Fitting a helical minibinder to a HIT family hydrolase

A surface that mixes oily side chains, acidic groups and exposed backbone poses a problem of placement, because a binder must cover the nonpolar parts without leaving the polar groups beside them short of partners. The target here, a HIT family diadenosine tetraphosphate hydrolase from Corynebacterium camporealensis, presented such a site, built mostly from loops. A minibinder of 66 residues met it with its first helix. All structures and binding effects described below came from computation rather than measurement.

Target sequence: MASVFTKIIEGDLPGRFVYRDDVCVAFLSIEPLRYGHTLVLPIKEVDRWTDLDTETWAHLNEVAQKVGNAVKDGWSSSRAAYIIAGFDVPHTHIHIFPTDKMEEYDFSKALDADATDPNAMDEAATRIRQHLGTNAEGYPEN

Starting binder sequence: DDDEEDARIERRIYKLKWAIQAVLIKIYREERSPRSDPERLRRLYDRLKALEEDLEEVLAERERRR

Each step was compared with the parent sequence, the best design up to that point. Edited residues always belong to the binder, and the residues they touch to the target.

The first step combined Q21T and R29Q. Binder Q21 had lain against target I8 and I30 and hydrogen-bonded to the backbone of P14, while R29 had formed a salt bridge with E31. Taken together, the edits appeared neutral for predicted binding, and the parent stayed. T21 only grazed the target, but Q29 hydrogen-bonded to E31, and binder K26 gained a salt bridge to the same acid, perhaps offsetting the losses.

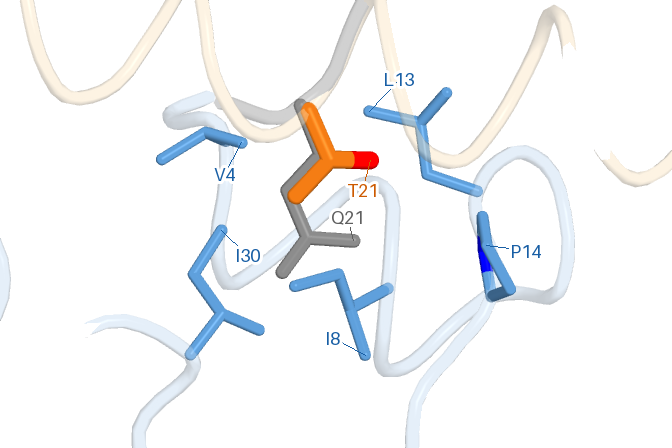
Q21T is shown with the old side chain in gray, the new one in orange, and target V4, I8, L13, P14 and I30 in blue. Each close-up shows one of several predicted models, with close polar atoms joined by dashes; the text goes by what most predictions agree on, which may be fewer bonds.

The next step paired Q21T with R29A, again replacing the partners of target P14 and E31. With these edits, the binder was predicted to bind less tightly. T21 rested on I30, and A29 scarcely reached F87 and D88. Only position 29 differed from the previous variant, which suggested that a polar side chain able to reach E31 was useful there.

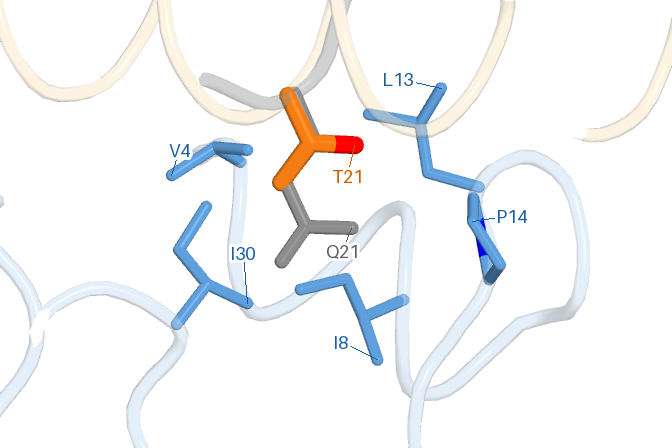
Q21T is shown among target V4, I8, L13, P14 and I30.

Q21V was then tried with R32Y. Q21 had bonded to target P14, and R32 had leaned on F87 and D88 while hydrogen-bonding to the backbone of G86, F87 and D88. With the pair introduced, binding was expected to stay about the same, so the parent was retained. V21 met L13 and P14, and Y32 lay against F87 and D88. Nonpolar contact may have compensated for the missing hydrogen bonds.

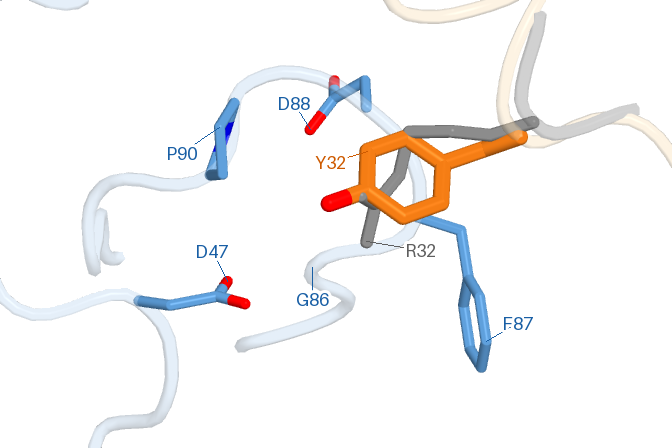
R32Y is shown beside target D47, G86, F87, D88 and P90.

Q21K and R29G replaced the glutamine beside target I8 and I30 and the arginine paired with E31. Predicted binding fell far below that of the parent. No reliable bound structure emerged, so contacts could not explain the result. A charge in oily surroundings and a helix-weakening glycine were both plausible costs.

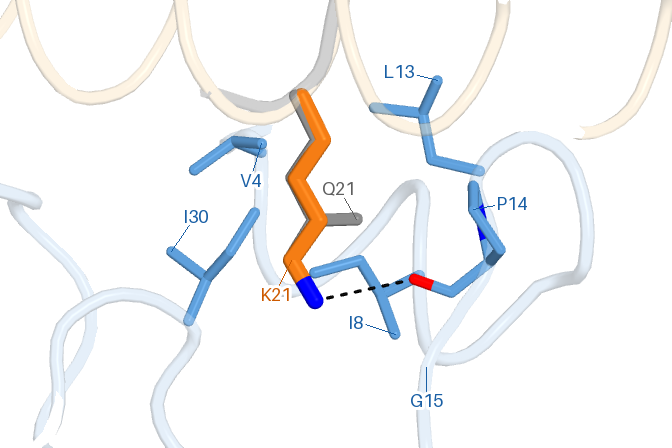
Q21K is shown with target V4, I8, L13, P14 and I30.

K17F and Y28T came next. K17 had touched target L13 and P14, while Y28 had covered V4, D88, V89 and P90 and hydrogen-bonded to the V4 backbone. After these edits, the modelled binder held on about as tightly as the parent, which stayed in place. F17 kept P14, and T28 made only glancing contact. Binder Q21, I25 and R29 gained contact with L13, V4 and D88, respectively, while L24 lost V4, so gains and losses may have balanced.

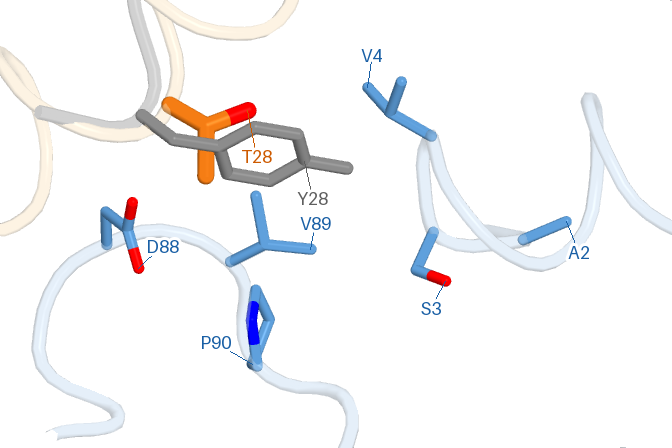
Y28T is shown near target V4, D88, V89 and P90.

K17A and R32L changed the lysine on target L13 and P14 and the arginine bonded to the loop from G86 to D88. The prediction was a poorer binder than the parent. A17 still touched P14, and L32 touched F87 and D88. A leucine side chain cannot form hydrogen bonds, which may have mattered, although the shortened residue at 17 could also have contributed.

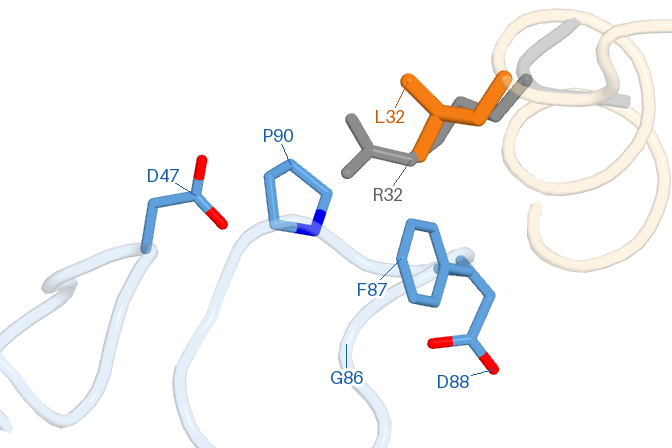
R32L is shown beside target G86, F87, D88 and P90.

Q21K was next combined with R32N, altering residues that had bonded to the target backbone at P14 and from G86 to D88. As a pair, the edits strongly disfavored predicted binding, and the complex could not be modelled with confidence. Both designs containing K21 had now fared this way, which cast suspicion on a charge near I8 and I30 without isolating it.

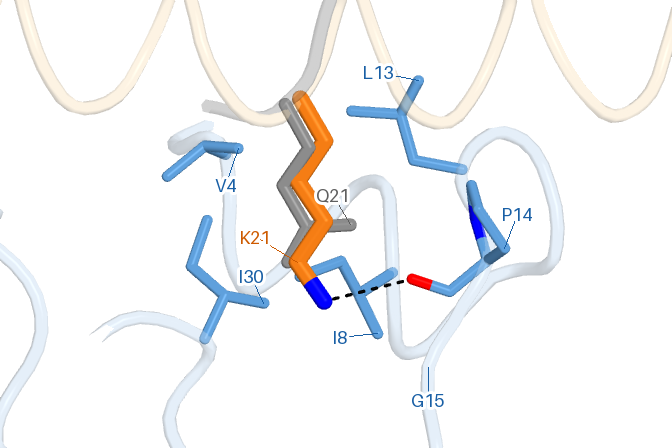
Q21K is shown amid target I8, L13, P14, G15 and I30.

W18M and Y28S replaced two aromatic residues. W18 had spread over target P14, G15, R16 and I30, and Y28 over V4, D88, V89 and P90. With these edits, the binder was predicted to bind more tightly, and it became the parent sequence. M18 kept only P14, while S28 hydrogen-bonded to the D88 backbone. Binder Q21, I25 and R29 gained contact with L13, V4 and D88, respectively, though R32 lost its bond to the D88 backbone. Smaller side chains may have let the helix settle differently, but the same gains had accompanied Y28T without benefit, so the serine's bond or the methionine probably mattered too.

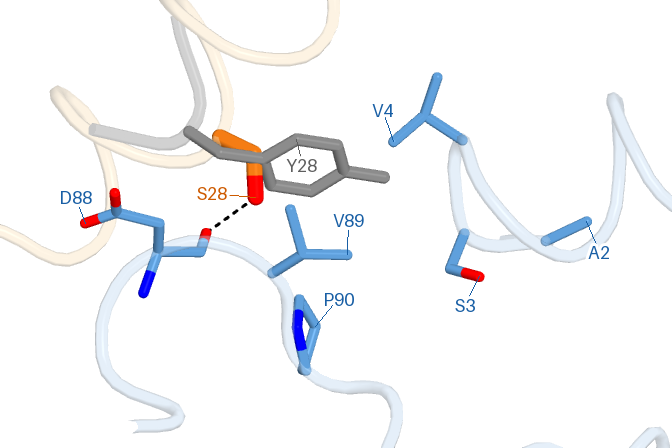
Y28S is shown near target V4, D88, V89 and P90.

K17M and R32Y were made in this new parent. Here K17 had touched target L13 and P14, while R32 had paired with D47, bonded to the G86 and F87 backbone, and rested on F87, D88 and P90. Once the edits were introduced, binding was expected to weaken. M17 retained only P14, and Y32 only P90. Tyrosine had been tolerated earlier, when it lay on F87 and D88, so its effect may have depended on the surrounding sequence.

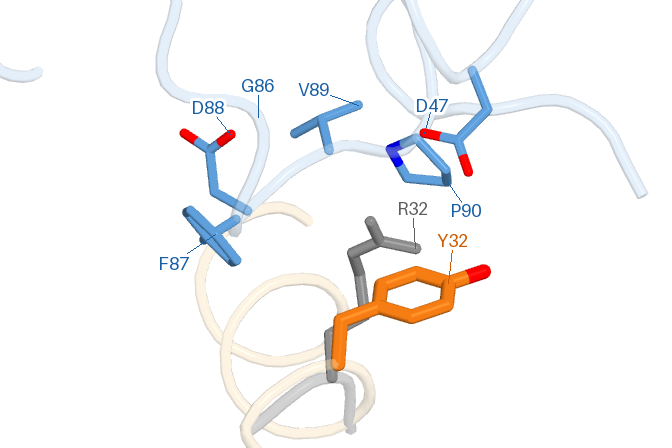
R32Y is shown with target D47, G86, F87, D88 and P90.

I25K and S28H changed the isoleucine on target V4 and I30 and the serine bonded to D88. Computed binding dropped sharply against the parent. K25 formed a salt bridge with E31, and H28 contacted S3, V4, V89 and P90 and bonded to the V4 backbone. These additions apparently could not repay the loss of the isoleucine's nonpolar contact, the serine's bond and the salt bridge from binder K26 to target D112.

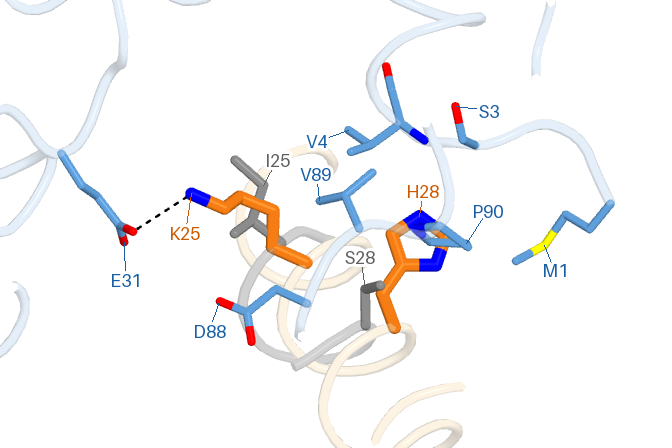
S28H and I25K are shown with target S3, V4, E31, D88, V89 and P90.

Y14H and A22R followed. Binder Y14 had rested on target P14, and A22 had only brushed I30 and A113. After the edits, the modelled binder held on more loosely than the parent. H14 kept P14, and R22 reached A113 and paired with D114, but binder K26 lost D112. The new salt bridge may have come at the expense of a more useful one.

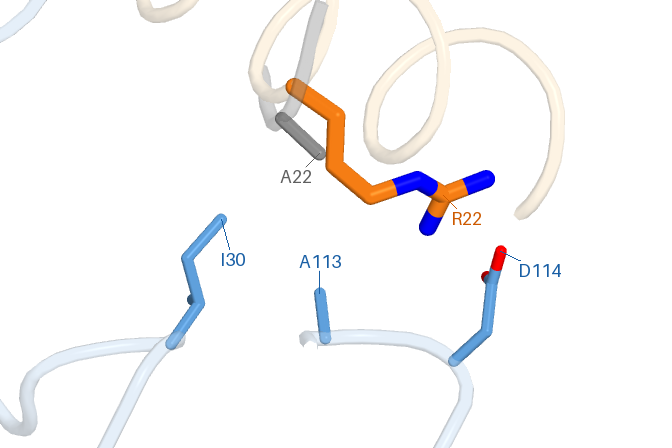
A22R is shown beside target I30, A113 and D114.

K17H and K26L replaced the lysine on target L13 and P14 and the lysine paired with D112. The result was predicted to be a poorer binder. H17 kept P14, and L26 found no stable partner. Binder Y14 moved from P14 to R16 and P118, while M18 lost P14 and Q21 lost I30. Either the missing salt bridge or this wider rearrangement could have been responsible.

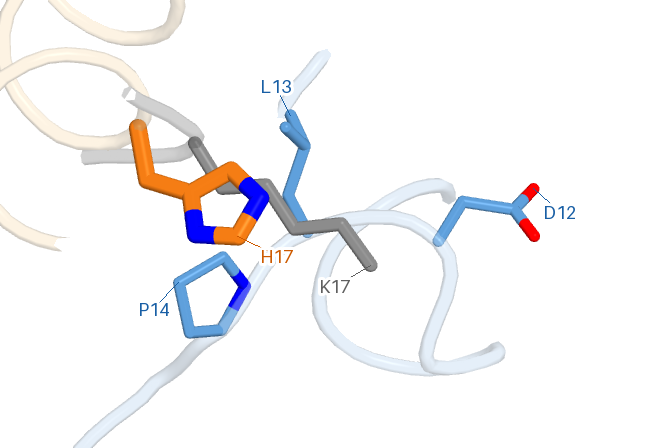
K17H is shown next to target D12, L13 and P14.

L24V was paired with R29I. L24 had touched target V4, and R29 in this parent had formed salt bridges with E31 and D88. Taken together, the edits weighed heavily against predicted binding. V24 still met V4 and I29 still met D88, but the charge pairs were gone, as was that between binder K26 and D112. Placing a nonpolar residue between the acids seemed the likeliest cost, though both new side chains were also beta-branched, a shape less suited to helices.

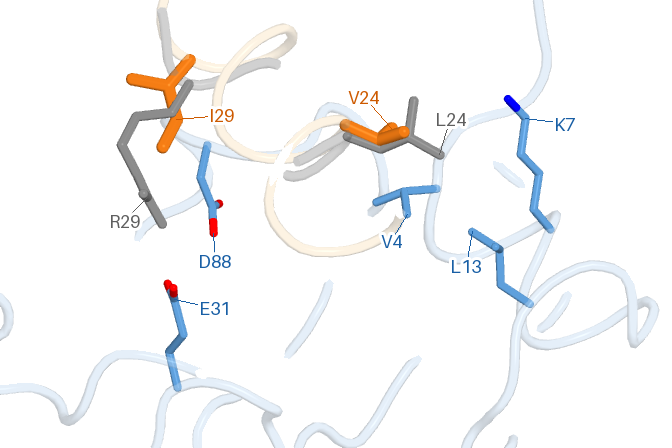
R29I and L24V are shown with target V4, K7, L13, E31 and D88.

A22L and R32S enlarged the alanine near target I30 and A113 and shortened the arginine that had engaged D47 and the loop around F87. With the pair in place, binding was expected to weaken. L22 pressed against I30, E31 and A113, S32 hardly reached the loop, and binder K26 lost D112. Lost reach at 32 and added bulk at 22 were both possible causes.

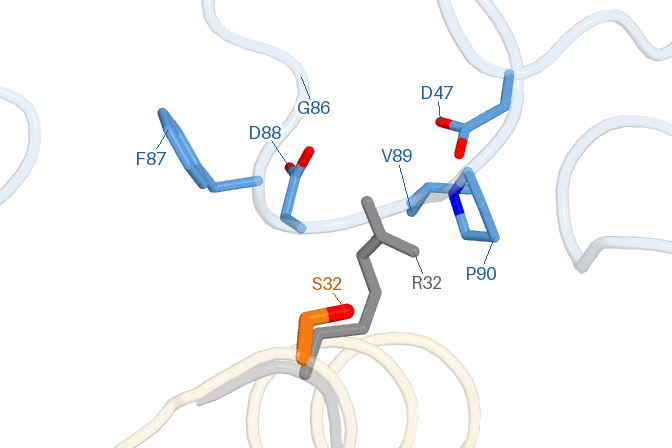
R32S is shown beside target D47, G86, F87, D88 and P90.

A22L was then tried with M18L, changing the alanine near target I30 and the methionine on P14. Predicted binding went down relative to the parent. L18 touched I30 instead of P14, and L22 again met I30, E31 and A113. Binder Q21 lost its backbone bond, and K26 its salt bridge. Every enlargement at 22 had coincided with the loss of the D112 pairing, suggesting that bulk there disturbed the seating of the helix.

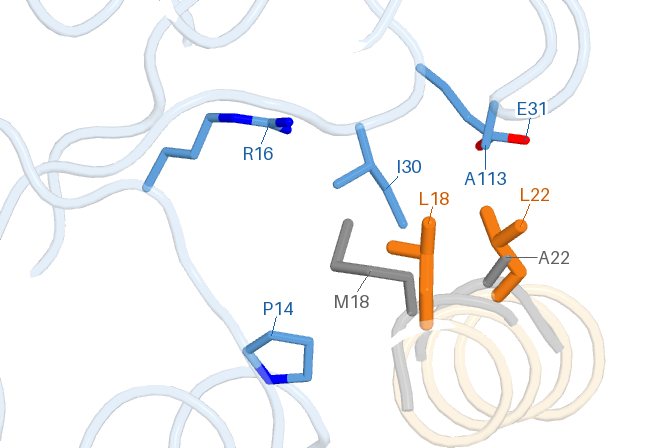
A22L and M18L are shown with target P14, R16, I30, E31 and A113.

Q21A was combined with L55V. Q21 had touched target I8, L13 and I30 and bonded to the P14 backbone, whereas L55, in the second helix, had made no lasting target contact. After these edits, the modelled binder held on more tightly, and it became the parent sequence. A21 only skimmed V4, L13 and I30, V55 had no stable partner on the target, and binder I20 gained contact with L13. Alanine favors helices and may have avoided the cost of burying a polar amide, but an indirect effect of V55 could not be excluded.

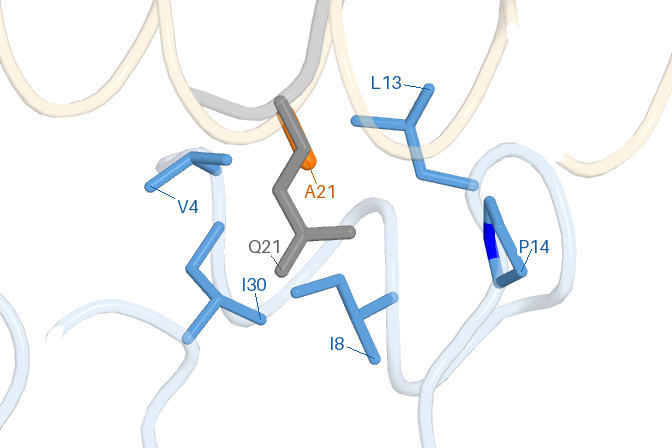
Q21A is shown among target V4, I8, L13, P14 and I30.

K26D and R32K altered the lysine paired with target D112 and the arginine that now bonded to the F87 backbone and rested on P90. The prediction was a poorer binder than the parent. K32 paired with D47, bonded to the G86 backbone and touched F87, while D26 sat near the like charge of E31 and binder R29 lost its salt bridge to D88. Since K32 remained well engaged, the charge reversal at 26 seemed the likelier cause.

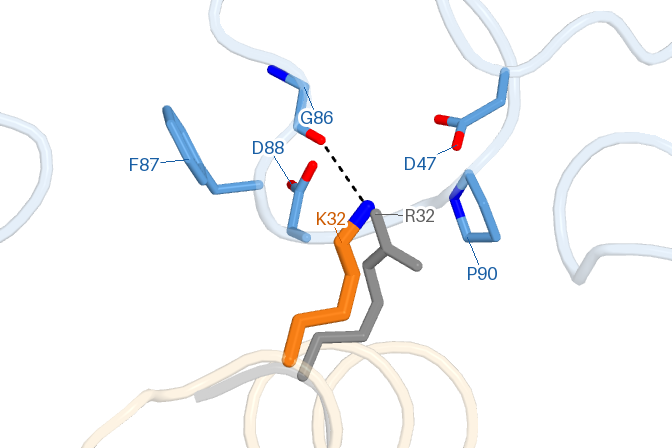
R32K is shown beside target D47, G86, F87, D88 and P90.

The best design overall carried W18M, Q21A, Y28S and L55V. Its interface was modelled with confidence, and it was predicted to bind better than the starting design.

Final binder sequence: DDDEEDARIERRIYKLKMAIAAVLIKISREERSPRSDPERLRRLYDRLKALEEDVEEVLAERERRR

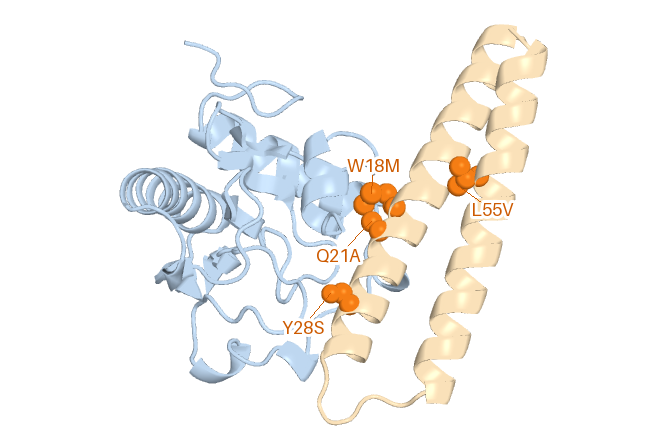
The final complex is shown with the target in pale blue, the binder in pale orange, and the side chains that differ from the start as orange spheres.

For this target, the predictions favored a helix with a nonpolar contact strip followed by a polar, positively charged stretch. Binder Y14, K17 and M18 gathered on target P14, I20 covered L13, L24 and I25 covered V4, and I25 also reached I30. Small residues suited the positions between these contacts and just beyond them, with alanine at 21 and 22 and a serine at 28 that bonded to the D88 backbone. The charged stretch placed binder K26 against D112, R29 between E31 and D88, and the long hydrogen-bond donor R32 at the F87 backbone.

The predictions disfavored designs with lysine at 21 or 25, bulk at 22, a nonpolar or acidic residue at 26, no polar side chain at 29, or a short or aliphatic residue at 32. Because the edits came in pairs, most of these preferences remained inferences. Together they favored compact side chains facing the oily patch and long, basic ones facing the acids.